User: The target is a toxin: MGIRWTASAAKHGVDREDALNAILHQIYHVEQFDEPRVDPGTRPDLFIGPARDGLRILEVMAVITPPSDLLIFHVMEARQKILDIAERETEK

The starting antibody Fv, numbered sequentially along each chain, is: VH: QVQLVQSGAEVKKPGASVKVSCKASGYNITSYDINWMRQAPGQGLEWMGWIIGRSGFAKYADKFQGRVTFTLDTSISTAYMELSRLRSDDTAVYYCARTSYRESGYSYWGQGTLVTVSS VL: DVVMTQSPLSLPVTLGQPASISCRSSQSLVDSDGDTDVHWYLQKPGQSPQLLIYKVSNRASGVPDRFSGSGSGTDFTLKISRVEAEDVGVYYCMQRTLYPLTFGQGTKLEIK

Expert: The structures and binding effects described here, however plausible, are predictions rather than measurements.

User: What does heavy-chain R54L with light-chain D33Y/R96N do?

Expert: Predicted affinity decreases sharply, so the starting sequence remains the working design. Originally, heavy-chain Arg54 lies against target Ile27 and Tyr28, light-chain Asp33 pairs with target Arg79 and Lys81, and light-chain Arg96 pairs with target Asp84. Removing those salt bridges may be costly, but the variant has no reliable pose, and no single replacement can be blamed.

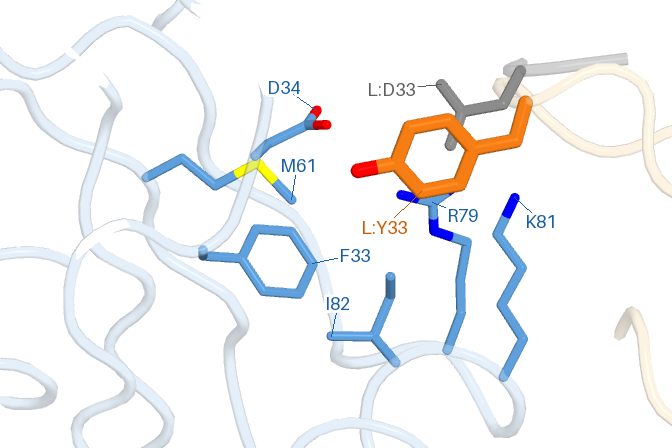
Light-chain D33Y laid onto the earlier pose near target Arg79 and Lys81, with the old side chain gray, the new one orange and target residues blue. Only one of the repeated predictions is pictured each time, with dashes for its possible hydrogen bonds; the description keeps to bonds found in a majority of the models.

User: What about light-chain Y99L?

Expert: It is predicted to be harmless but brings no gain, and is not kept. Tyrosine hydrogen-bonds to target Gln80 and the Ala78 backbone, whereas leucine only grazes target Glu77 and Gln80. Those hydrogen bonds appear dispensable here.

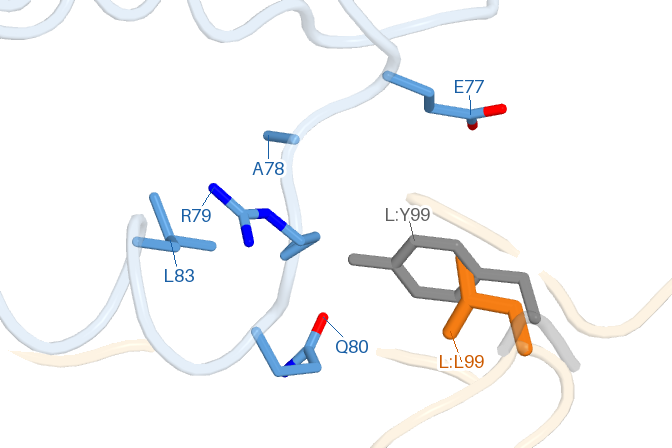
Light-chain Y99L beside target Glu77, Ala78 and Gln80.

User: And heavy-chain Y101R?

Expert: Predicted affinity increases, and this becomes the working design. Tyrosine scarcely reaches target Asp84, while arginine forms a salt bridge with target Glu91 and hydrogen bonds with Arg88. A long, positive side chain probably suits this spot because it can reach the glutamate.

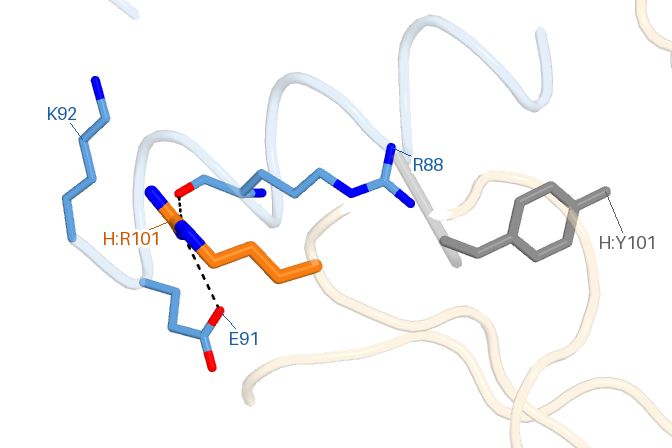
Heavy-chain Y101R near target Arg88, Glu91 and Lys92, with the old binder laid onto the new pose.

User: How does heavy-chain Y106A fare?

Expert: It is predicted to weaken binding greatly and is dropped. Tyrosine only brushes target Gln80, and alanine makes no lasting contact. Heavy-chain Arg101 also loses a hydrogen bond to target Arg88, but these changes hardly explain so large an effect. The ring may support the loop or the pairing of the antibody chains.

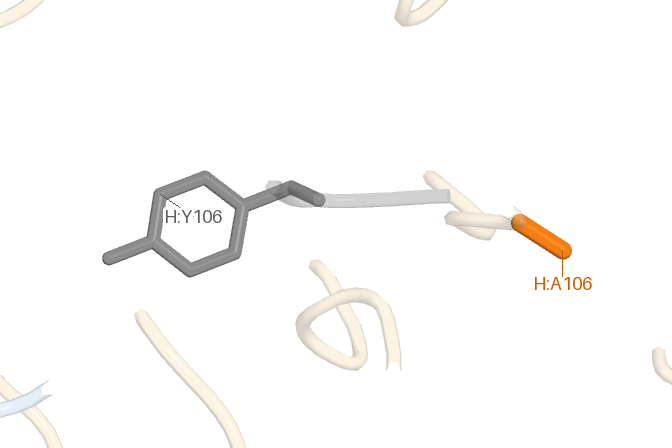
Heavy-chain Y106A, with the old binder laid onto the new pose and no target residue close enough to draw.

User: What happens with heavy-chain T99K?

Expert: Predicted affinity is about the same, so threonine stays. It makes only glancing contact with target Asp84, whereas lysine rests against that residue and pairs with target Glu87. Heavy-chain Arg101 meanwhile loses a hydrogen bond to target Arg88, and light-chain Asp37 sits near the like-charged target Asp84, possibly offsetting the gain.

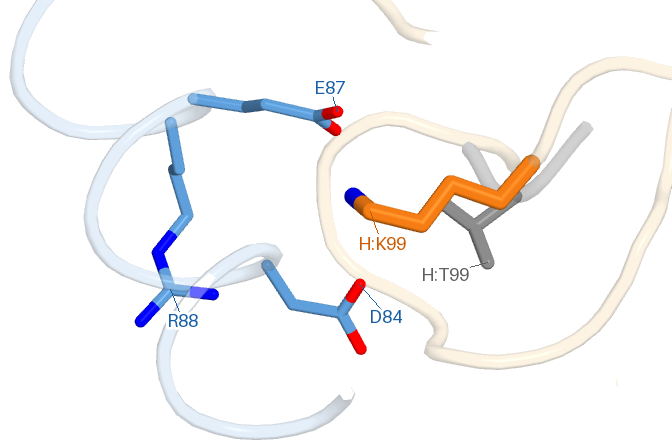
Heavy-chain T99K with target Asp84, Glu87 and Arg88.

User: What does light-chain S32D do?

Expert: This design is more likely to bind, by the model, and becomes the working design. Serine just skims target Arg79; aspartate forms a salt bridge with target Lys11 and a hydrogen bond with His12. Contacts around target Gln80 also rearrange, but the likely benefit is that an already acidic loop engages another basic residue.

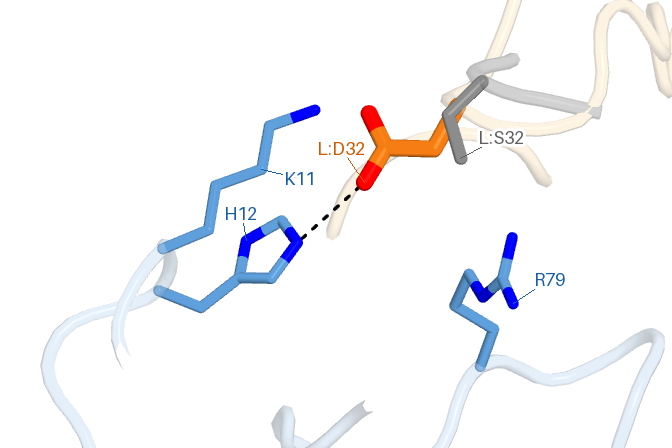
Light-chain S32D with target Lys11, His12 and Arg79.

User: And light-chain T97E?

Expert: The replacement is predicted to be harmful, and this design is set aside. Threonine has no stable target contact. Glutamate pairs with target Lys81, but light-chain Asp35 loses its own salt bridge to that lysine, suggesting that the acids compete for one partner.

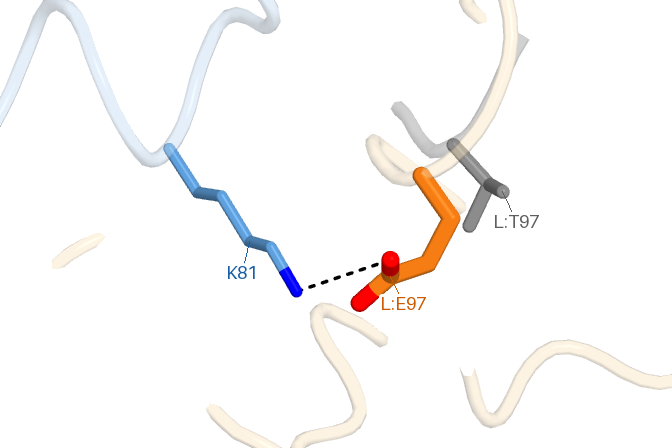
Light-chain T97E beside target Lys81.

User: What about heavy-chain D33R/T99I with light-chain T97E?

Expert: Together they are predicted to strengthen binding, and all three enter the working design. Heavy-chain Asp33 sits close to the like charges of target Asp84 and Glu87. Arginine forms salt bridges with both, lies against target Leu83 and keeps a hydrogen bond to Gln80. Heavy-chain Ile99 meets target Asp84 more fully than threonine does, while light-chain Glu97 has no steady partner. Turning repulsion into attraction is a plausible explanation, though this design does not isolate it.

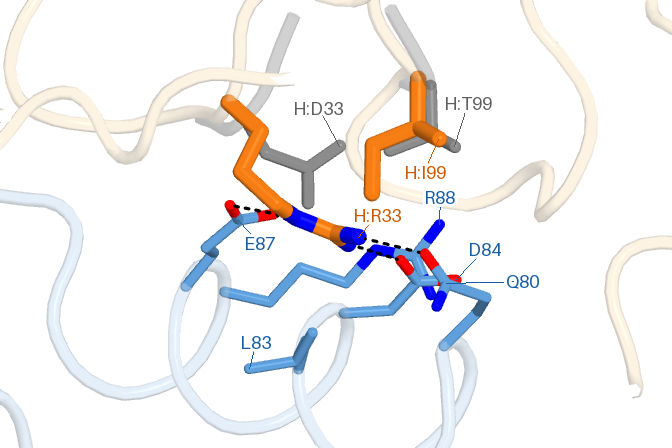
Heavy-chain D33R/T99I with target Gln80, Leu83, Asp84 and Glu87.

User: How does heavy-chain R33I/I52W/R102E compare?

Expert: By the model it is far less likely to bind, and it is discarded. Heavy-chain Ile33 touches target Gln80 and Leu83 but cannot replace arginine's salt bridges. Heavy-chain Trp52 extends isoleucine's contacts to target Ile48 and Leu83, while heavy-chain Glu102 loses arginine's faint contact with target Arg88. Heavy-chain Tyr32 also parts from target Glu87 and Glu91. The added hydrophobic contact apparently cannot cover the losses, although the replacements' effects cannot be separated.

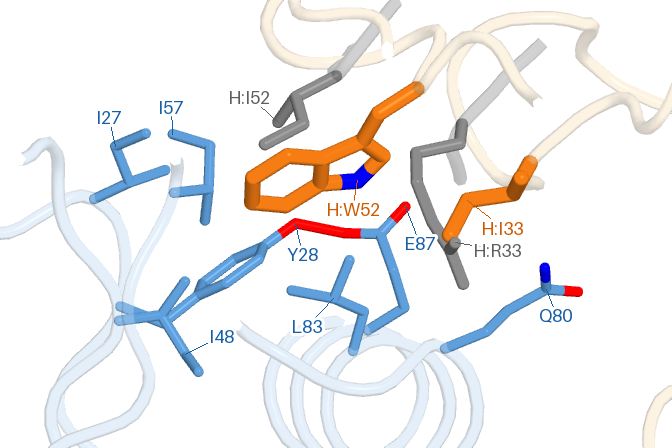
Heavy-chain R33I/I52W with target Ile27, Tyr28, Ile48, Ile57, Gln80 and Leu83.

User: What about heavy-chain R54K?

Expert: Predicted affinity hardly moves, and arginine is retained. Both side chains lie against target Ile27 and Tyr28, with lysine adding a hydrogen bond to the Ile27 backbone. Either long, basic residue seems to serve.

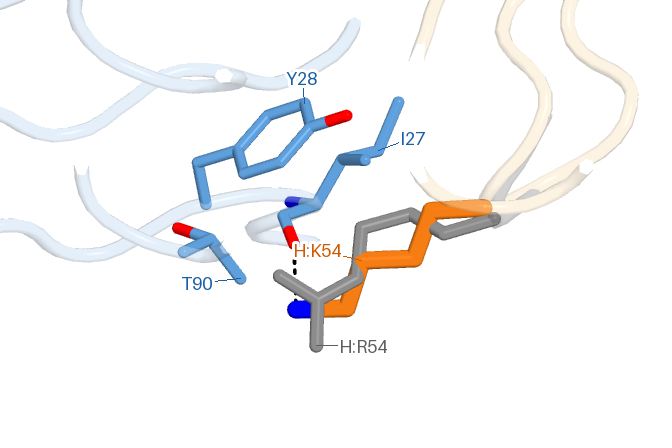
Heavy-chain R54K beside target Ile27 and Tyr28.

User: And heavy-chain R33T/R102G with light-chain R96K?

Expert: The combination is predicted to be very harmful and is not adopted. Heavy-chain Thr33 hydrogen-bonds to target Glu87 but lacks arginine's salt bridges and its contacts with target Gln80 and Leu83. Heavy-chain Gly102 still grazes target Arg88, and light-chain Lys96 preserves the pairing with target Asp84. The contacts point toward heavy-chain position 33, though glycine could also loosen its loop.

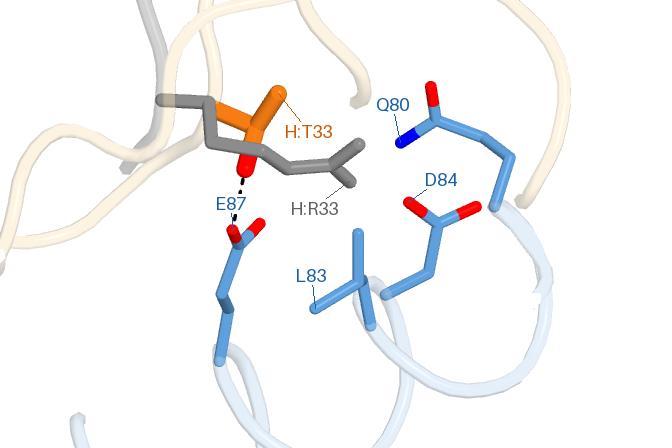
Heavy-chain R33T with target Gln80, Leu83, Asp84 and Glu87.

User: What does heavy-chain R33N/R101D with light-chain D33E do?

Expert: Predicted affinity decreases, so the working design stands. Heavy-chain Asn33 offers target Asp84 and Glu87 hydrogen bonds in place of salt bridges, and heavy-chain Asp101 gives up the pairing with target Glu91. Light-chain Glu33 holds target Arg79, but both it and light-chain Asp35 lose target Lys81. The cost probably reflects lost charge pairing, with each replacement's share unknown.

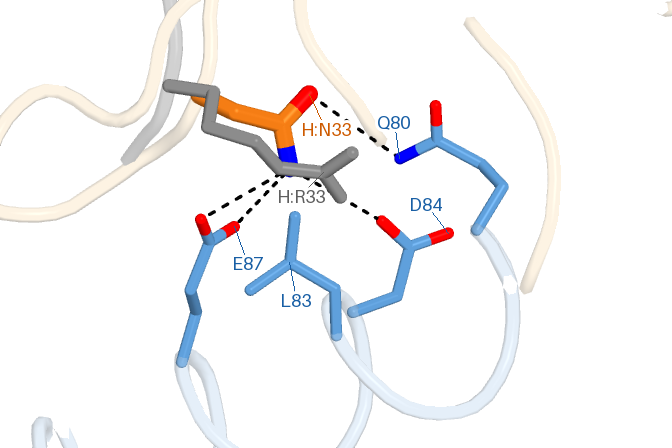
Heavy-chain R33N near target Gln80, Leu83, Asp84 and Glu87.

User: How about heavy-chain R33H with light-chain D33W/R96K?

Expert: These replacements are predicted to weaken binding and are left out. Heavy-chain His33 hydrogen-bonds to target Gln80 and Glu87 without arginine's salt bridges. Light-chain Trp33 trades pairing with target Arg79 and Lys81 for contact with target Phe33 and Ile82, while light-chain Lys96 keeps arginine's partners. Lost charge pairing on either chain could be responsible.

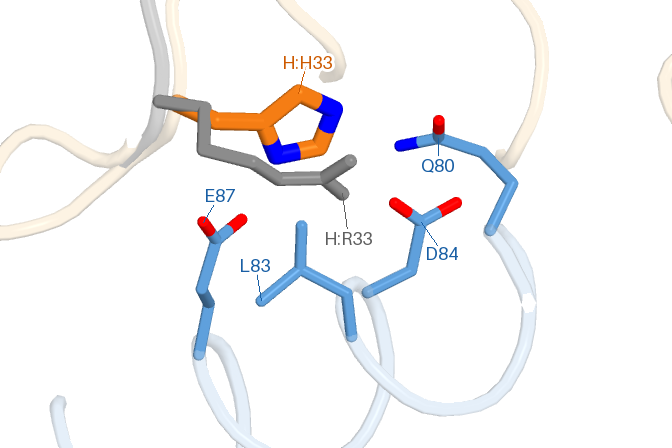
Heavy-chain R33H beside target Gln80, Leu83, Asp84 and Glu87.

User: What does heavy-chain R33Y do alone?

Expert: The model makes this design less likely to bind, so arginine stays. Tyrosine still lies against target Leu83 and Glu87 and hydrogen-bonds to Gln80 and Asp84, but it forms no salt bridges. This single replacement suggests that positive charge matters here beyond bulk and hydrogen bonding, consistent with the other neutral residues tried.

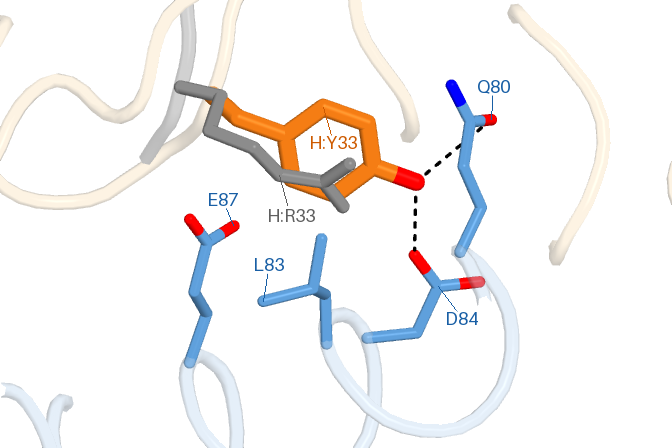
Heavy-chain R33Y with target Gln80, Leu83, Asp84 and Glu87.

User: And heavy-chain S100W?

Expert: The predicted effect is neutral, and serine remains. Its backbone hydrogen bond to target Arg88 disappears, and tryptophan finds no stable contact. Heavy-chain Arg101 gains a bond to that same target residue's backbone, which may compensate.

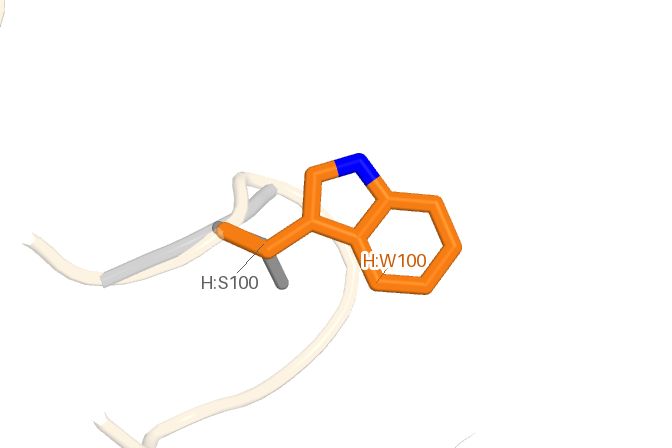
Heavy-chain S100W, with no target residue close enough to draw.

User: What about light-chain E97Q?

Expert: Predicted affinity is essentially unchanged, and the working design keeps glutamate. Neither residue holds a steady target contact, so the negative charge seems unnecessary here.

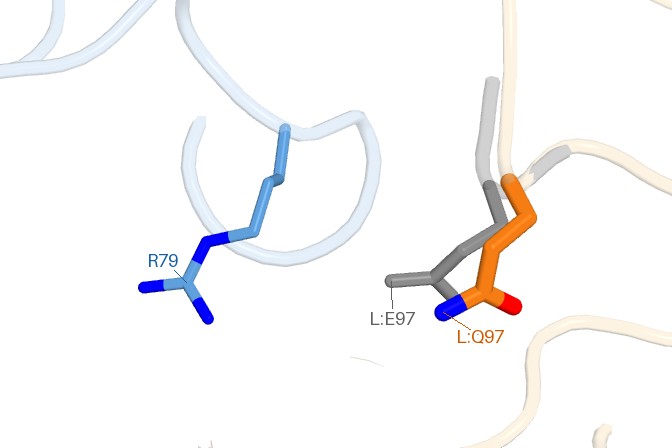
Light-chain E97Q near target Arg79.

User: Which design is best overall?

Expert: The one carrying heavy-chain D33R/T99I/Y101R and light-chain S32D/T97E. By the model it is far more likely to bind than the starting design, and its interface is confidently predicted.

Its sequence is: VH: QVQLVQSGAEVKKPGASVKVSCKASGYNITSYRINWMRQAPGQGLEWMGWIIGRSGFAKYADKFQGRVTFTLDTSISTAYMELSRLRSDDTAVYYCARISRRESGYSYWGQGTLVTVSS VL: DVVMTQSPLSLPVTLGQPASISCRSSQSLVDDDGDTDVHWYLQKPGQSPQLLIYKVSNRASGVPDRFSGSGSGTDFTLKISRVEAEDVGVYYCMQRELYPLTFGQGTKLEIK

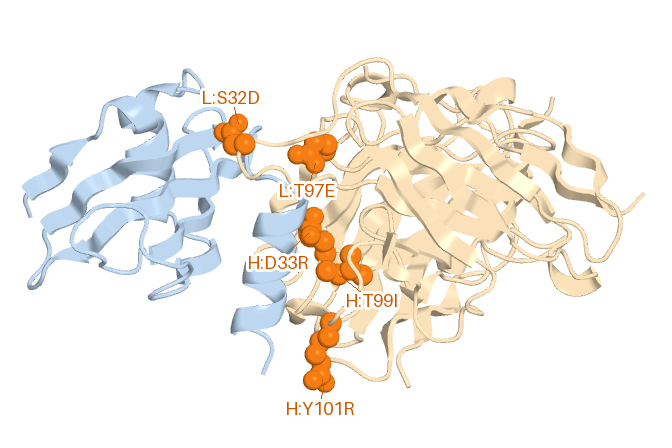
The whole final complex, with the target pale blue, the binder pale orange and side chains that differ from the start as orange spheres.

User: What does this target want from a binder?

Expert: The predictions favor matching charges across two patches. The target's acidic Asp84, Glu87 and Glu91 suit long, positive side chains, supplied by heavy-chain Arg33 and Arg101 and light-chain Arg96. Its basic Lys11, Arg79 and Lys81 suit the aspartates at light-chain positions 31, 32, 33 and 35.

In the modelled complex, heavy-chain Trp50, Ile52 and Phe57 also cover a hydrophobic surface including target Ile27, Tyr28, Ile57 and Leu83, and heavy-chain Lys59 pairs with target Glu77, though none is varied alone. Heavy-chain positions 54, 99 and 100 and light-chain position 99 tolerate the single replacements tried.

The predictions argue against acidic or neutral residues at heavy-chain position 33, against giving up salt bridges for bulk, and against adding an acid that merely displaces another from target Lys81. They also favor keeping heavy-chain Tyr106, which appears to matter despite scarcely touching the target.